The target was a tautomerase family protein from Ramlibacter.

Target sequence: MPYVRIELPPVVSKEAAHRIGDAVHEAMVETIAVPPDDKFQLITQHPAGAIVCTPEYLGVKHTERALFIQIFLAPGRTLQQKRALYAMVARDVARAADVSPSDVLISLVETLRENWSFGDGIAHYTL

Starting nanobody, numbered sequentially along the chain: EVQLQASGGGLVQAGGSLRLSCAASGSTSDINSMAWYRQSPGKERELVAKSVFGLTIYADSVKGRFTISNDAAKNTVDLQMNSLKPEDTAVYYCNAKVSKVTARDYDRRHVWGQGTQVTVSS

Predicted structure:
């Protein structure tokens, strides 16, 4: 089960935030085999100055509209799946947020199956 | 609006090959994935192969025999079908999954082309 954090700059509206969440979820369903009903998201709009992003990194230029997406998932997805995920998320989130794809920053955090509890203090993925 | 045009079906003997082609037109920048489905009489439509941002996905029954290729510049998806078996006989449908930003939501839907018959004789 994936868990998603979406960190938005102040210019992104609440309506856009919902579209962004849906865009990320659809990309996960399409590219990394997430079940459609496995939607777990934390979406946060930050005040001005709270998101700090270098203006240029590895040939990519960033603006004040930069946003960050972290996806926590169990291991086992392939590099090809991850590349498709990054490409689809960048395209669709950029459209939903009205930002450049260059301002969509993504990190995956693979977490062993034993490191998940979905409530009640149980390690559900070890059962 | 996205529209799909499929072609390339026909009759072939077992062990033969066919190539199906699907061309997309209209709002093609909204396409997430292009796929081929098939339907045999009395059965539900099933996924054969899908292409999504360079990722290819195949049904187990066609792995190693069928190859999907996507040309984003031409907005086409082709299905090369090799080593055909009588079990591959079906109507084949091209599909695109389309996502579009709306005022309130991230709209998602499937668009279907017309079916093309593939018949594999023994």
């Amino acid at each position: 089960m994936p868990y998603v954090r979406i960190e938005l700059p102040p210019v992104v509206s609440k309506e856009a935030a919902h579209r962004i969440g849906d865009a990320v979820h659809e990309a996960m369903v399409e590219t990394i085999a997430v079940p459609p009903d496995d939607k777990f998201q934390l979406i946060t709009q930050h005040p001005a100055g709270a998101i700090v992003c270098t203006p240029e990194y590895l040939g990519v230029k960033h603006t004040e509209r930069a946003l960050f997406i972290q996806i926590f998932l169990a291991p086992g997805r392939t590099l090809q799946q991850k590349r498709a995920l990054y490409a689809m998320v960048a395209r669709d989130v950029a459209r939903a947020a009205d930002v450049s794809p260059s301002d969509v920053l993504i990190s995956l955090v693979e977490t062993l199956r034993e490191n998940w509890s979905f409530g009640d203090g149980i390690a559900h993925y070890t059962l | 609006e996205v529209q799909l045009q499929a072609s390339g079906g026909g009759l072939v003997q077992a062990g033969g090959s066919l190539r199906l082609s699907c061309a997309a037109s209209g709002s093609t920048s909204d396409i997430n994935s292009m796929a081929w489905y098939r339907q045999s009489p009395g059965k539900e439509r099933e996924l054969v192969a899908k292409s999504v941002f360079g990722l290819t996905i195949y049904a187990d029954s066609v792995k190693g025999r069928f190859t999907i290729s996507n040309d984003a510049a031409k907005n086409t998806v082709d299905l090369q079908m090799n080593s055909l078996k009588p079990e591959d006989t079906a109507v084949y449908y091209c599909n695109a999954k389309v996502s579009k930003v709306t005022a309130r939501d991230y709209d998602r839907r499937h668009v279907w082309g017309q079916g093309t018959q593939v018949t594999v004789s023994s």

All structures and outcomes here were predicted by modeling, and none was tested in the laboratory.

The first variant was Val52→Tyr/Tyr106→Trp. The binder's Val52, in CDR2, grazed the target's Glu30, Thr31, Ala84 and Met88. Its Tyr106, in CDR3, lay against target residues Asp22, Ala23, Glu26 and Asp92, hydrogen-bonding to the last. Modeling suggested that the binder lost much of its affinity upon these substitutions. No reliable pose emerged, and either larger ring may have crowded the interface.

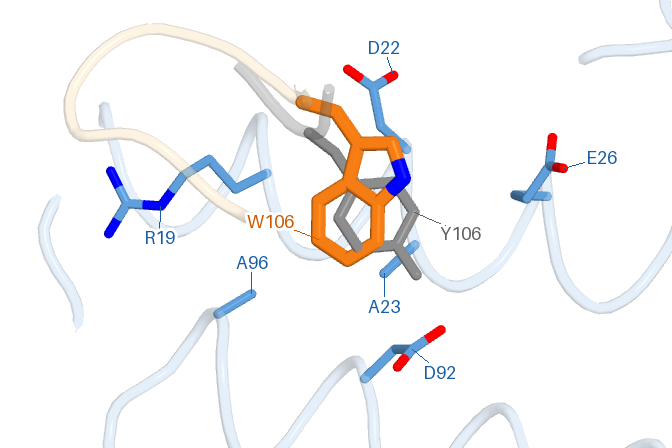
Tyr106→Trp overlaid on the earlier pose near the target's Asp22, Glu26 and Asp92, with the old side chain gray, the new one orange and target residues blue. The close-ups each come from a single predicted structure, whose polar contacts are dashed; the description keeps to bonds found in a majority of the models.

Val52→Ile/Phe53→Leu changed the same lightly engaged valine and its neighbor, whose ring rested on the target's helical Ala84, Ala87, Met88 and Arg91. After these substitutions, predicted affinity was far lower. The binder could not be placed with confidence. Leucine may have covered this largely nonpolar patch less well than a flat ring, though the isoleucine could also have been responsible.

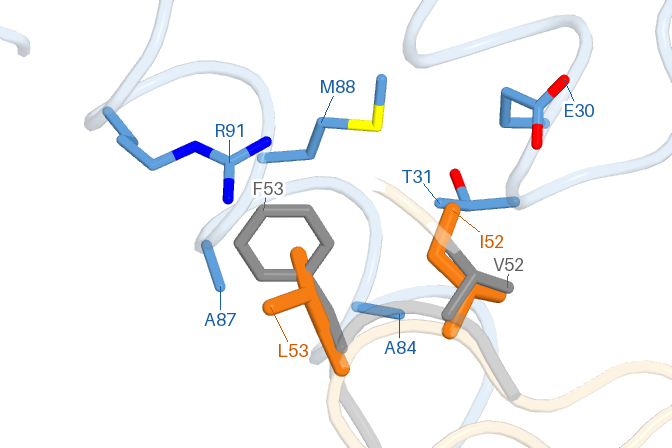
Phe53→Leu and Val52→Ile beside the target's Thr31, Ala84, Met88 and Arg91.

Lys97→Arg/Ala103→Pro/Arg104→Thr altered CDR3. Lys97 formed salt bridges with the target's Glu26 and Glu30, the Ala103 backbone hydrogen-bonded to the target's Arg19, and Arg104 brushed that same arginine. Here the substitutions raised predicted binding, and the variant became the parent sequence, the basis for further changes.

Arg97 bridged only to Glu26, while the binder's Ser33 gained a hydrogen bond to Glu30. Pro103 kept the backbone bond and also met the target's Asp98, and Thr104 still grazed Arg19. The binder's Tyr106 left Glu26 and Asp92 for Arg19, and its Val101 reached Asp92. Proline may have stiffened the loop, and threonine removed a positive charge near Arg19, but their contributions could not be separated from that of Arg97.

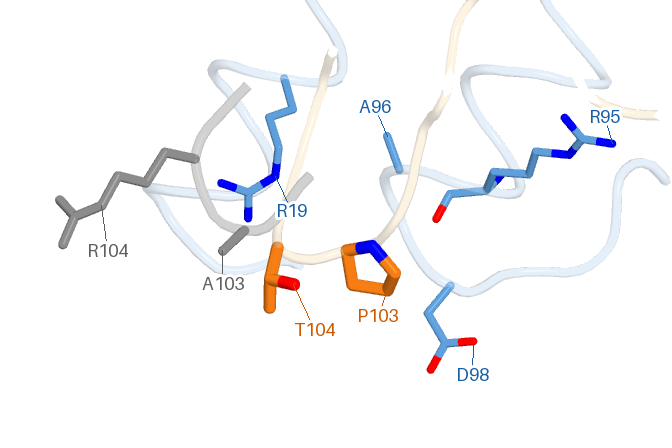
Ala103→Pro and Arg104→Thr near the target's Arg19 and Asp98, with the old binder overlaid on the new pose.

In Thr102→Asp/Asp105→Phe/Tyr106→Arg, the replaced threonine had skimmed the target's Arg19, Arg95 and Ala96, the aspartate had grazed Arg19, and the tyrosine had rested on Arg19, Asp22 and Ala23. Where these substitutions were made, modeled affinity fell sharply. None of the new residues held a steady contact, and the binder's Val101 and Pro103 lost their hold on Arg95, Ala96 and Arg19. This stretch of CDR3 appeared to have been displaced.

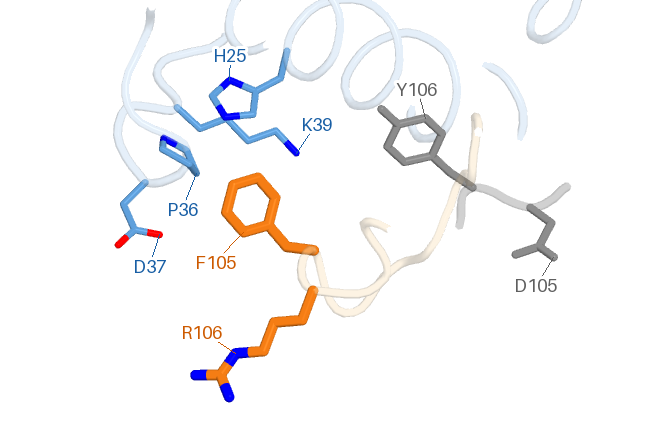
Tyr106→Arg and Asp105→Phe with the target's His25, Pro36, Asp37 and Lys39, the old binder overlaid on the new pose.

Asp30→Phe/Gly54→Val/Leu55→Phe spanned CDR1 and CDR2. Asp30 formed a salt bridge with the target's Arg95, Gly54 had no steady partner, and Leu55 nestled against the target's Thr31, Gln80, Gln81 and Ala84. Introducing these substitutions was predicted to lower binding greatly. With no dependable pose to inspect, the lost charge pair and the added bulk in CDR2 both remained plausible causes.

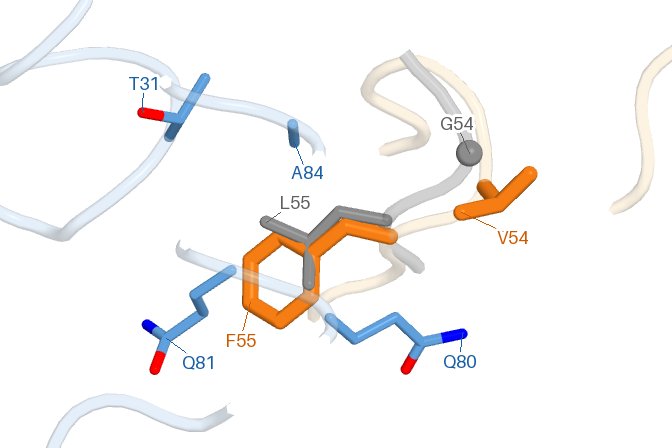
Leu55→Phe and Gly54→Val beside the target's Thr31, Gln80, Gln81 and Ala84.

Ser99→Thr/Tyr106→Phe added a methyl group and removed a hydroxyl in CDR3. Ser99 lightly touched the target's Glu26, Asp92 and Arg95, while Tyr106 still lay on Arg19, Asp22 and Ala23. Modeling suggested that the binder gained affinity, and this variant became the parent sequence.

Thr99 extended its light contacts to the target's Met88 and Arg91, and Phe106 settled on Asp22 and Glu26. The binder's Thr104 now met the target's Glu15, although Pro103 lost its bond to Arg19. The tyrosine hydroxyl had no hydrogen bond in the previous parent, so removing it may have cost little and let the loop sit better.

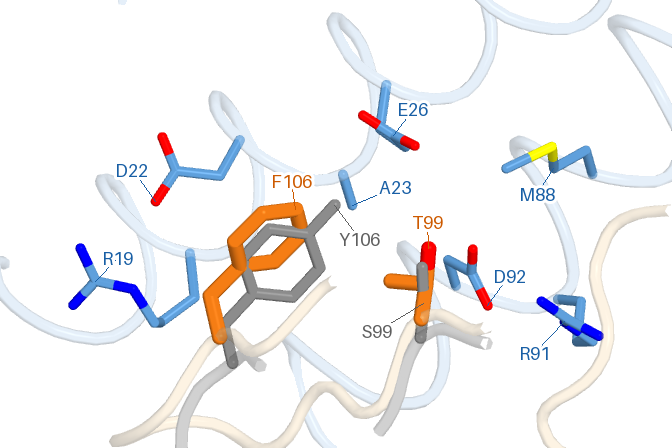
Tyr106→Phe and Ser99→Thr near the target's Asp22, Glu26, Met88 and Asp92.

Gly54→Pro/Pro103→Tyr replaced the unengaged glycine and a proline that skimmed the target's Glu15, Ala16, Arg19, Arg95, Ala96 and Asp98. After these substitutions, computed affinity was much lower. No trustworthy pose was found. Glycine permits backbone angles that proline forbids, so moving proline out of one loop and into another may have reshaped both.

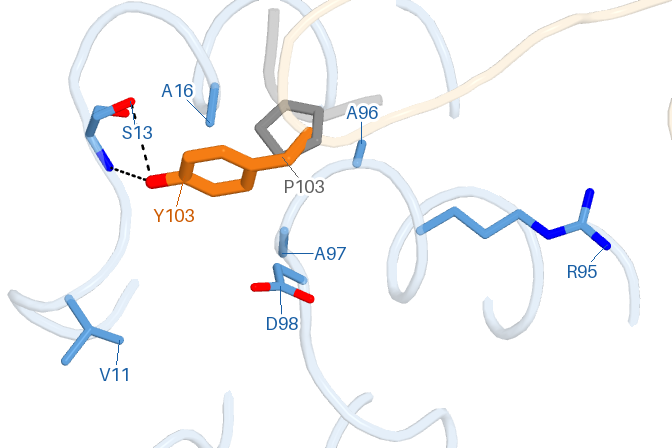
Pro103→Tyr near the target's Ala16, Arg95, Ala96 and Asp98.

Asp105→Ser/Phe106→Tyr changed an aspartate that grazed the target's Arg19 and restored the hydroxyl to the ring lying on Asp22 and Glu26. Here the substitutions lowered predicted binding. Tyr106 returned to Arg19, Asp22 and Ala23 and hydrogen-bonded to the Asp22 backbone. The binder also gained bonds from Asn32 to Asp92 and from Pro103 to Arg19, but its Thr104 left Glu15. Extra hydrogen bonds thus did not ensure improvement, and Ser105, though still near Arg19, lacked a charge that may have helped there.

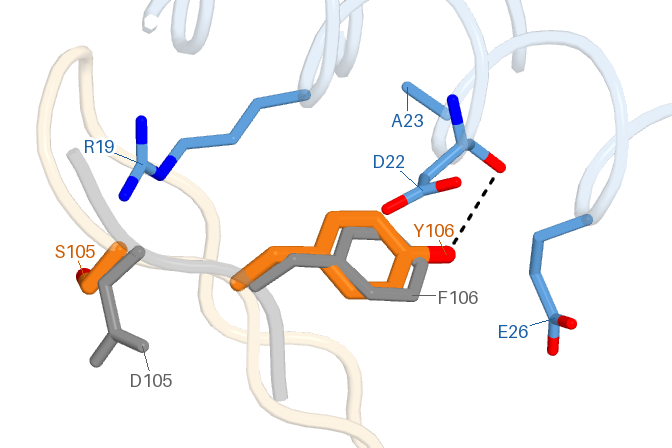
Phe106→Tyr and Asp105→Ser beside the target's Arg19, Asp22, Ala23 and Glu26.

Leu55→Trp/Pro103→Leu enlarged the leucine resting on the target's Thr31, Gln80 and Gln81 and replaced the proline near Arg19 and Asp98. Where these substitutions were made, predicted affinity slipped. Trp55 reached only the same partners, while Leu103 met Asp98 and bonded to Arg19 through its backbone. Other binder contacts appeared, including a bond from Ser29 to Arg95, but Thr104 left Glu15. The contacts did not clearly explain the decline.

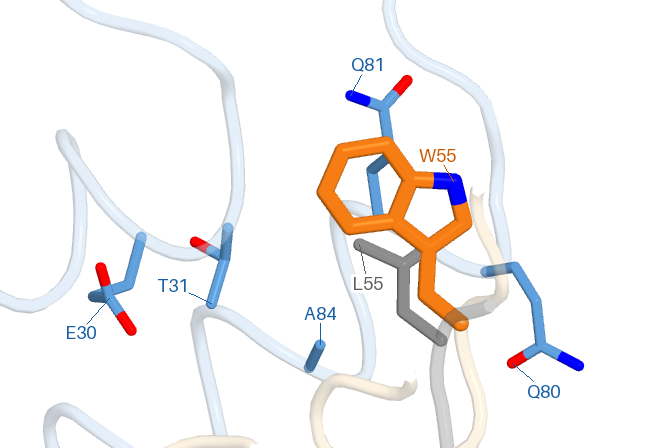
Leu55→Trp beside the target's Thr31, Gln80 and Gln81.

Phe106→Arg/Arg108→Thr moved a positive charge along CDR3. Phe106 covered the target's Asp22 and Glu26, and Arg108 lay against Glu26 in a salt bridge. Introducing the pair was predicted to weaken binding severely. Arg106 made its own salt bridge to Glu26, and the binder's Thr108 and Thr99 hydrogen-bonded to it, while Thr104 lost Glu15. Polar contacts apparently could not replace the combination of a ring and an arginine beside this glutamate.

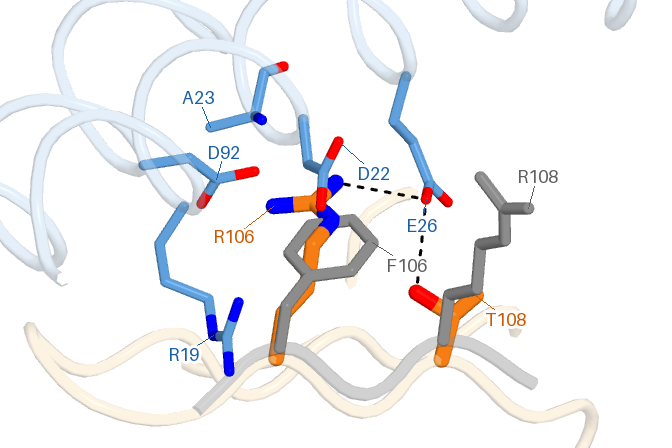
Phe106→Arg and Arg108→Thr near the target's Asp22, Ala23 and Glu26.

Gly54→His/Thr102→Glu changed the glycine without a steady partner and the threonine skimming the target's Arg19, Arg95 and Ala96. Modeling suggested a large loss of affinity. Although glutamate might seem suited to the nearby arginines, no credible pose formed, leaving the cause unresolved.

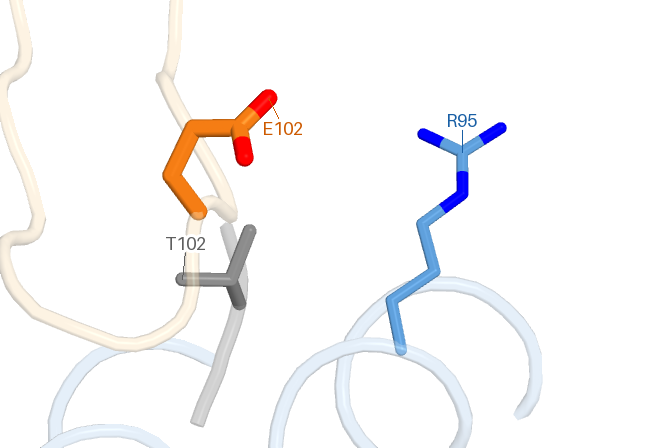
Thr102→Glu beside the target's Arg95.

Ile31→Ala/Thr102→Gln paired a change at that same threonine with shortening of a CDR1 residue whose backbone bonded to the target's Arg91. After these substitutions, expected affinity was far lower. Ala31 kept the bond, Gln102 kept the light contacts, and the binder's Phe106 added the target's Ala23, so the interface offered little explanation. Either original side chain may have supported the shape of its loop.

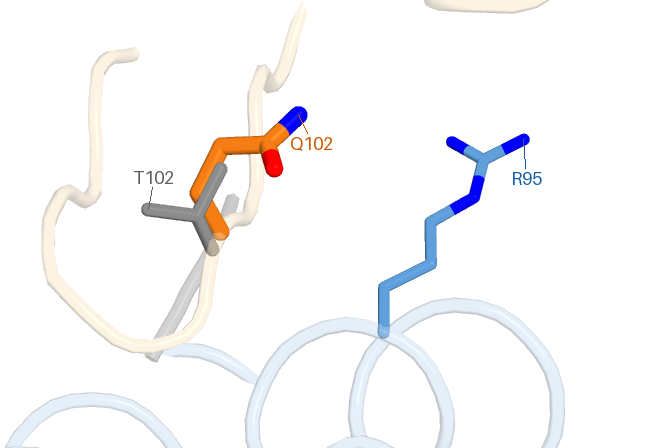
Thr102→Gln beside the target's Arg95.

Phe53→Tyr/Gly54→Leu altered the ring on the target's Ala84, Ala87, Met88 and Arg91, together with the unengaged glycine next to it. Here the substitutions reduced predicted binding. Tyr53 no longer pressed on Arg91, and Leu54 only brushed the target's Gln80. The binder's Leu55 and Phe106 picked up Ala84 and Ala23, respectively, but Thr104 lost Glu15. The hydroxyl may have suited the nonpolar patch poorly, or the leucine may have shifted the loop.

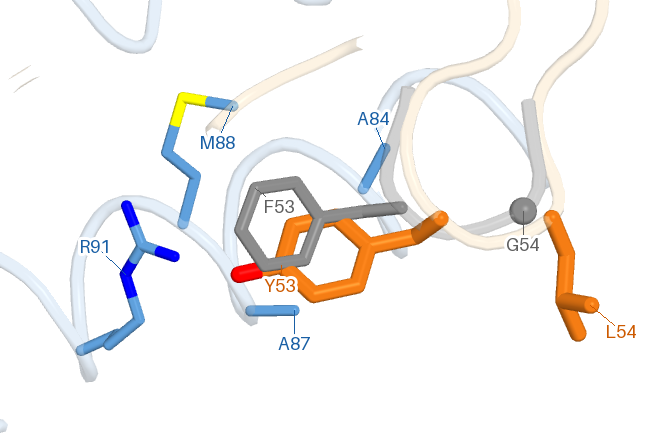
Phe53→Tyr and Gly54→Leu beside the target's Ala84, Ala87, Met88 and Arg91.

Ile31→Val/Gly54→Ala/Phe106→Arg touched all three loops, at the residue backbone-bonded to the target's Arg91, the partnerless glycine and the ring on Asp22 and Glu26. Where these substitutions were made, modeled affinity dropped steeply. The pose was too uncertain to read, but the result matched the other variants with Arg106, suggesting that nearby acids were not enough to make arginine suitable there.

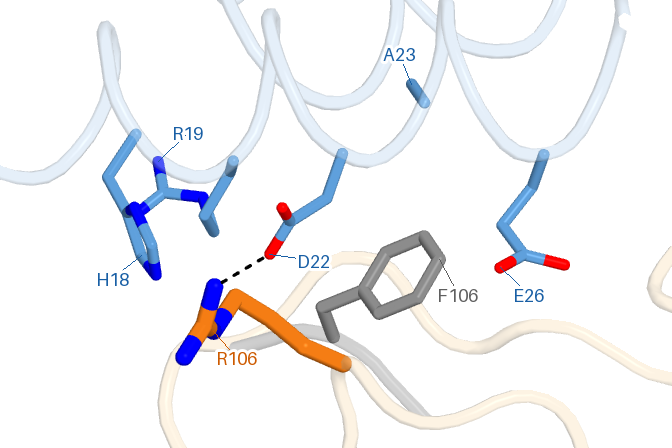
Phe106→Arg near the target's Arg19, Asp22, Ala23 and Glu26.

Asn32→Ser/Asp107→Thr changed a CDR1 asparagine that rested on the target's Met88 and hydrogen-bonded to Arg91, and a CDR3 aspartate with no steady contact. Introducing these substitutions was predicted to raise binding, and the variant became the parent sequence. Ser32 stayed on Met88 but gave up the hydrogen bond, and Thr107 remained unengaged, so no new contact explained the gain. A smaller residue may have fitted better, or losing a negative charge may have eased the approach to the target's acidic Asp22 and Glu26.

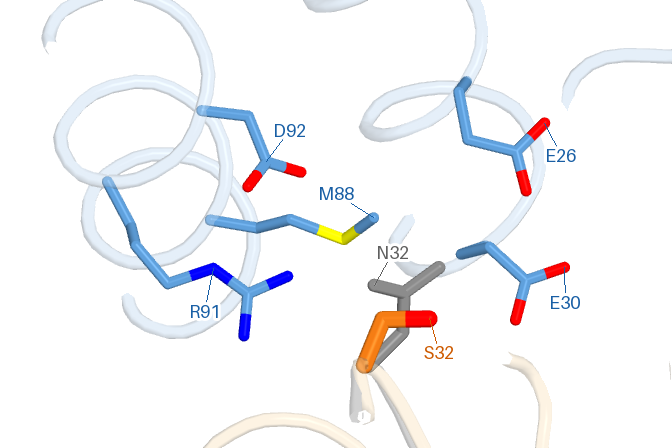
Asn32→Ser near the target's Glu30, Met88 and Arg91.

Phe53→Trp/Thr102→Val enlarged the ring on the target's Ala84, Ala87, Met88 and Arg91 and removed the hydroxyl from the threonine near Arg19, Arg95 and Ala96. Modeling suggested that the binder lost a great deal of affinity. Both new residues kept their predecessors' partners, while the binder's Pro103 gained Ala96 and Thr104 lost Glu15. These small shifts hardly accounted for so large a decline.

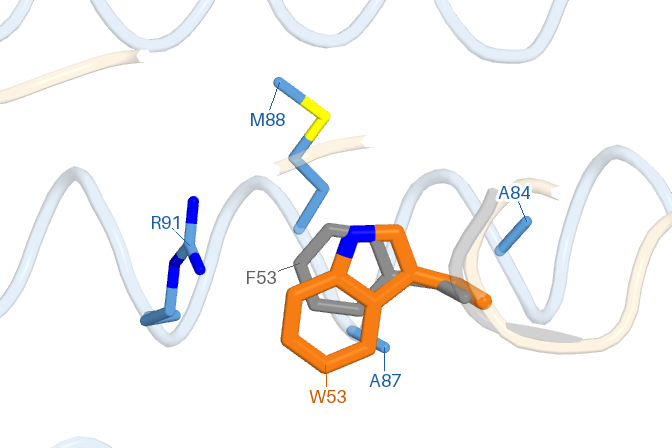
Phe53→Trp beside the target's Ala84, Ala87, Met88 and Arg91.

The best design overall carried Asn32→Ser/Lys97→Arg/Ser99→Thr/Ala103→Pro/Arg104→Thr/Tyr106→Phe/Asp107→Thr. It was predicted to bind far better than the starting nanobody, with a confidently modeled interface.

Final sequence: EVQLQASGGGLVQAGGSLRLSCAASGSTSDISSMAWYRQSPGKERELVAKSVFGLTIYADSVKGRFTISNDAAKNTVDLQMNSLKPEDTAVYYCNARVTKVTPTDFTRRHVWGQGTQVTVSS

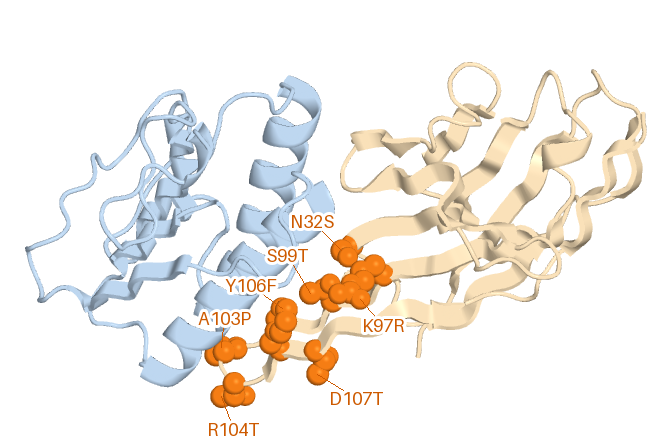
The final complex, with the target pale blue, the binder pale orange and side chains that differ from the start shown as orange spheres.

The predictions favored a binder that matched both the nonpolar and the charged parts of this helical surface. Moderately sized hydrophobic side chains carried the packing: Phe53 on the target's Ala84, Ala87, Met88 and Arg91, Leu55 on Thr31, Gln80, Gln81 and Ala84, Val101 on Asp92, Arg95 and Ala96, and Phe106 on Asp22 and Glu26. Opposite charges surrounded them, with the binder's Arg97 and Arg108 facing Glu26, its Lys50 facing Glu30 and its Asp30 facing Arg95. The backbone of the binder's Ser29 and Ile31 held Arg91, and its small polar Ser32, Ser33 and Thr104 met the target's Met88, Glu30 and Glu15, respectively.

The predictions disfavored larger rings at binder positions 52, 53, 55 and 106, arginine at 106, and replacement of Gly54, Thr102 or Pro103, even though these three touched the target little. Because every substitution came with others, these were trends rather than isolated effects. Overall, the modeling favored compact changes that preserved the core packing over added bulk or extra hydrogen bonds.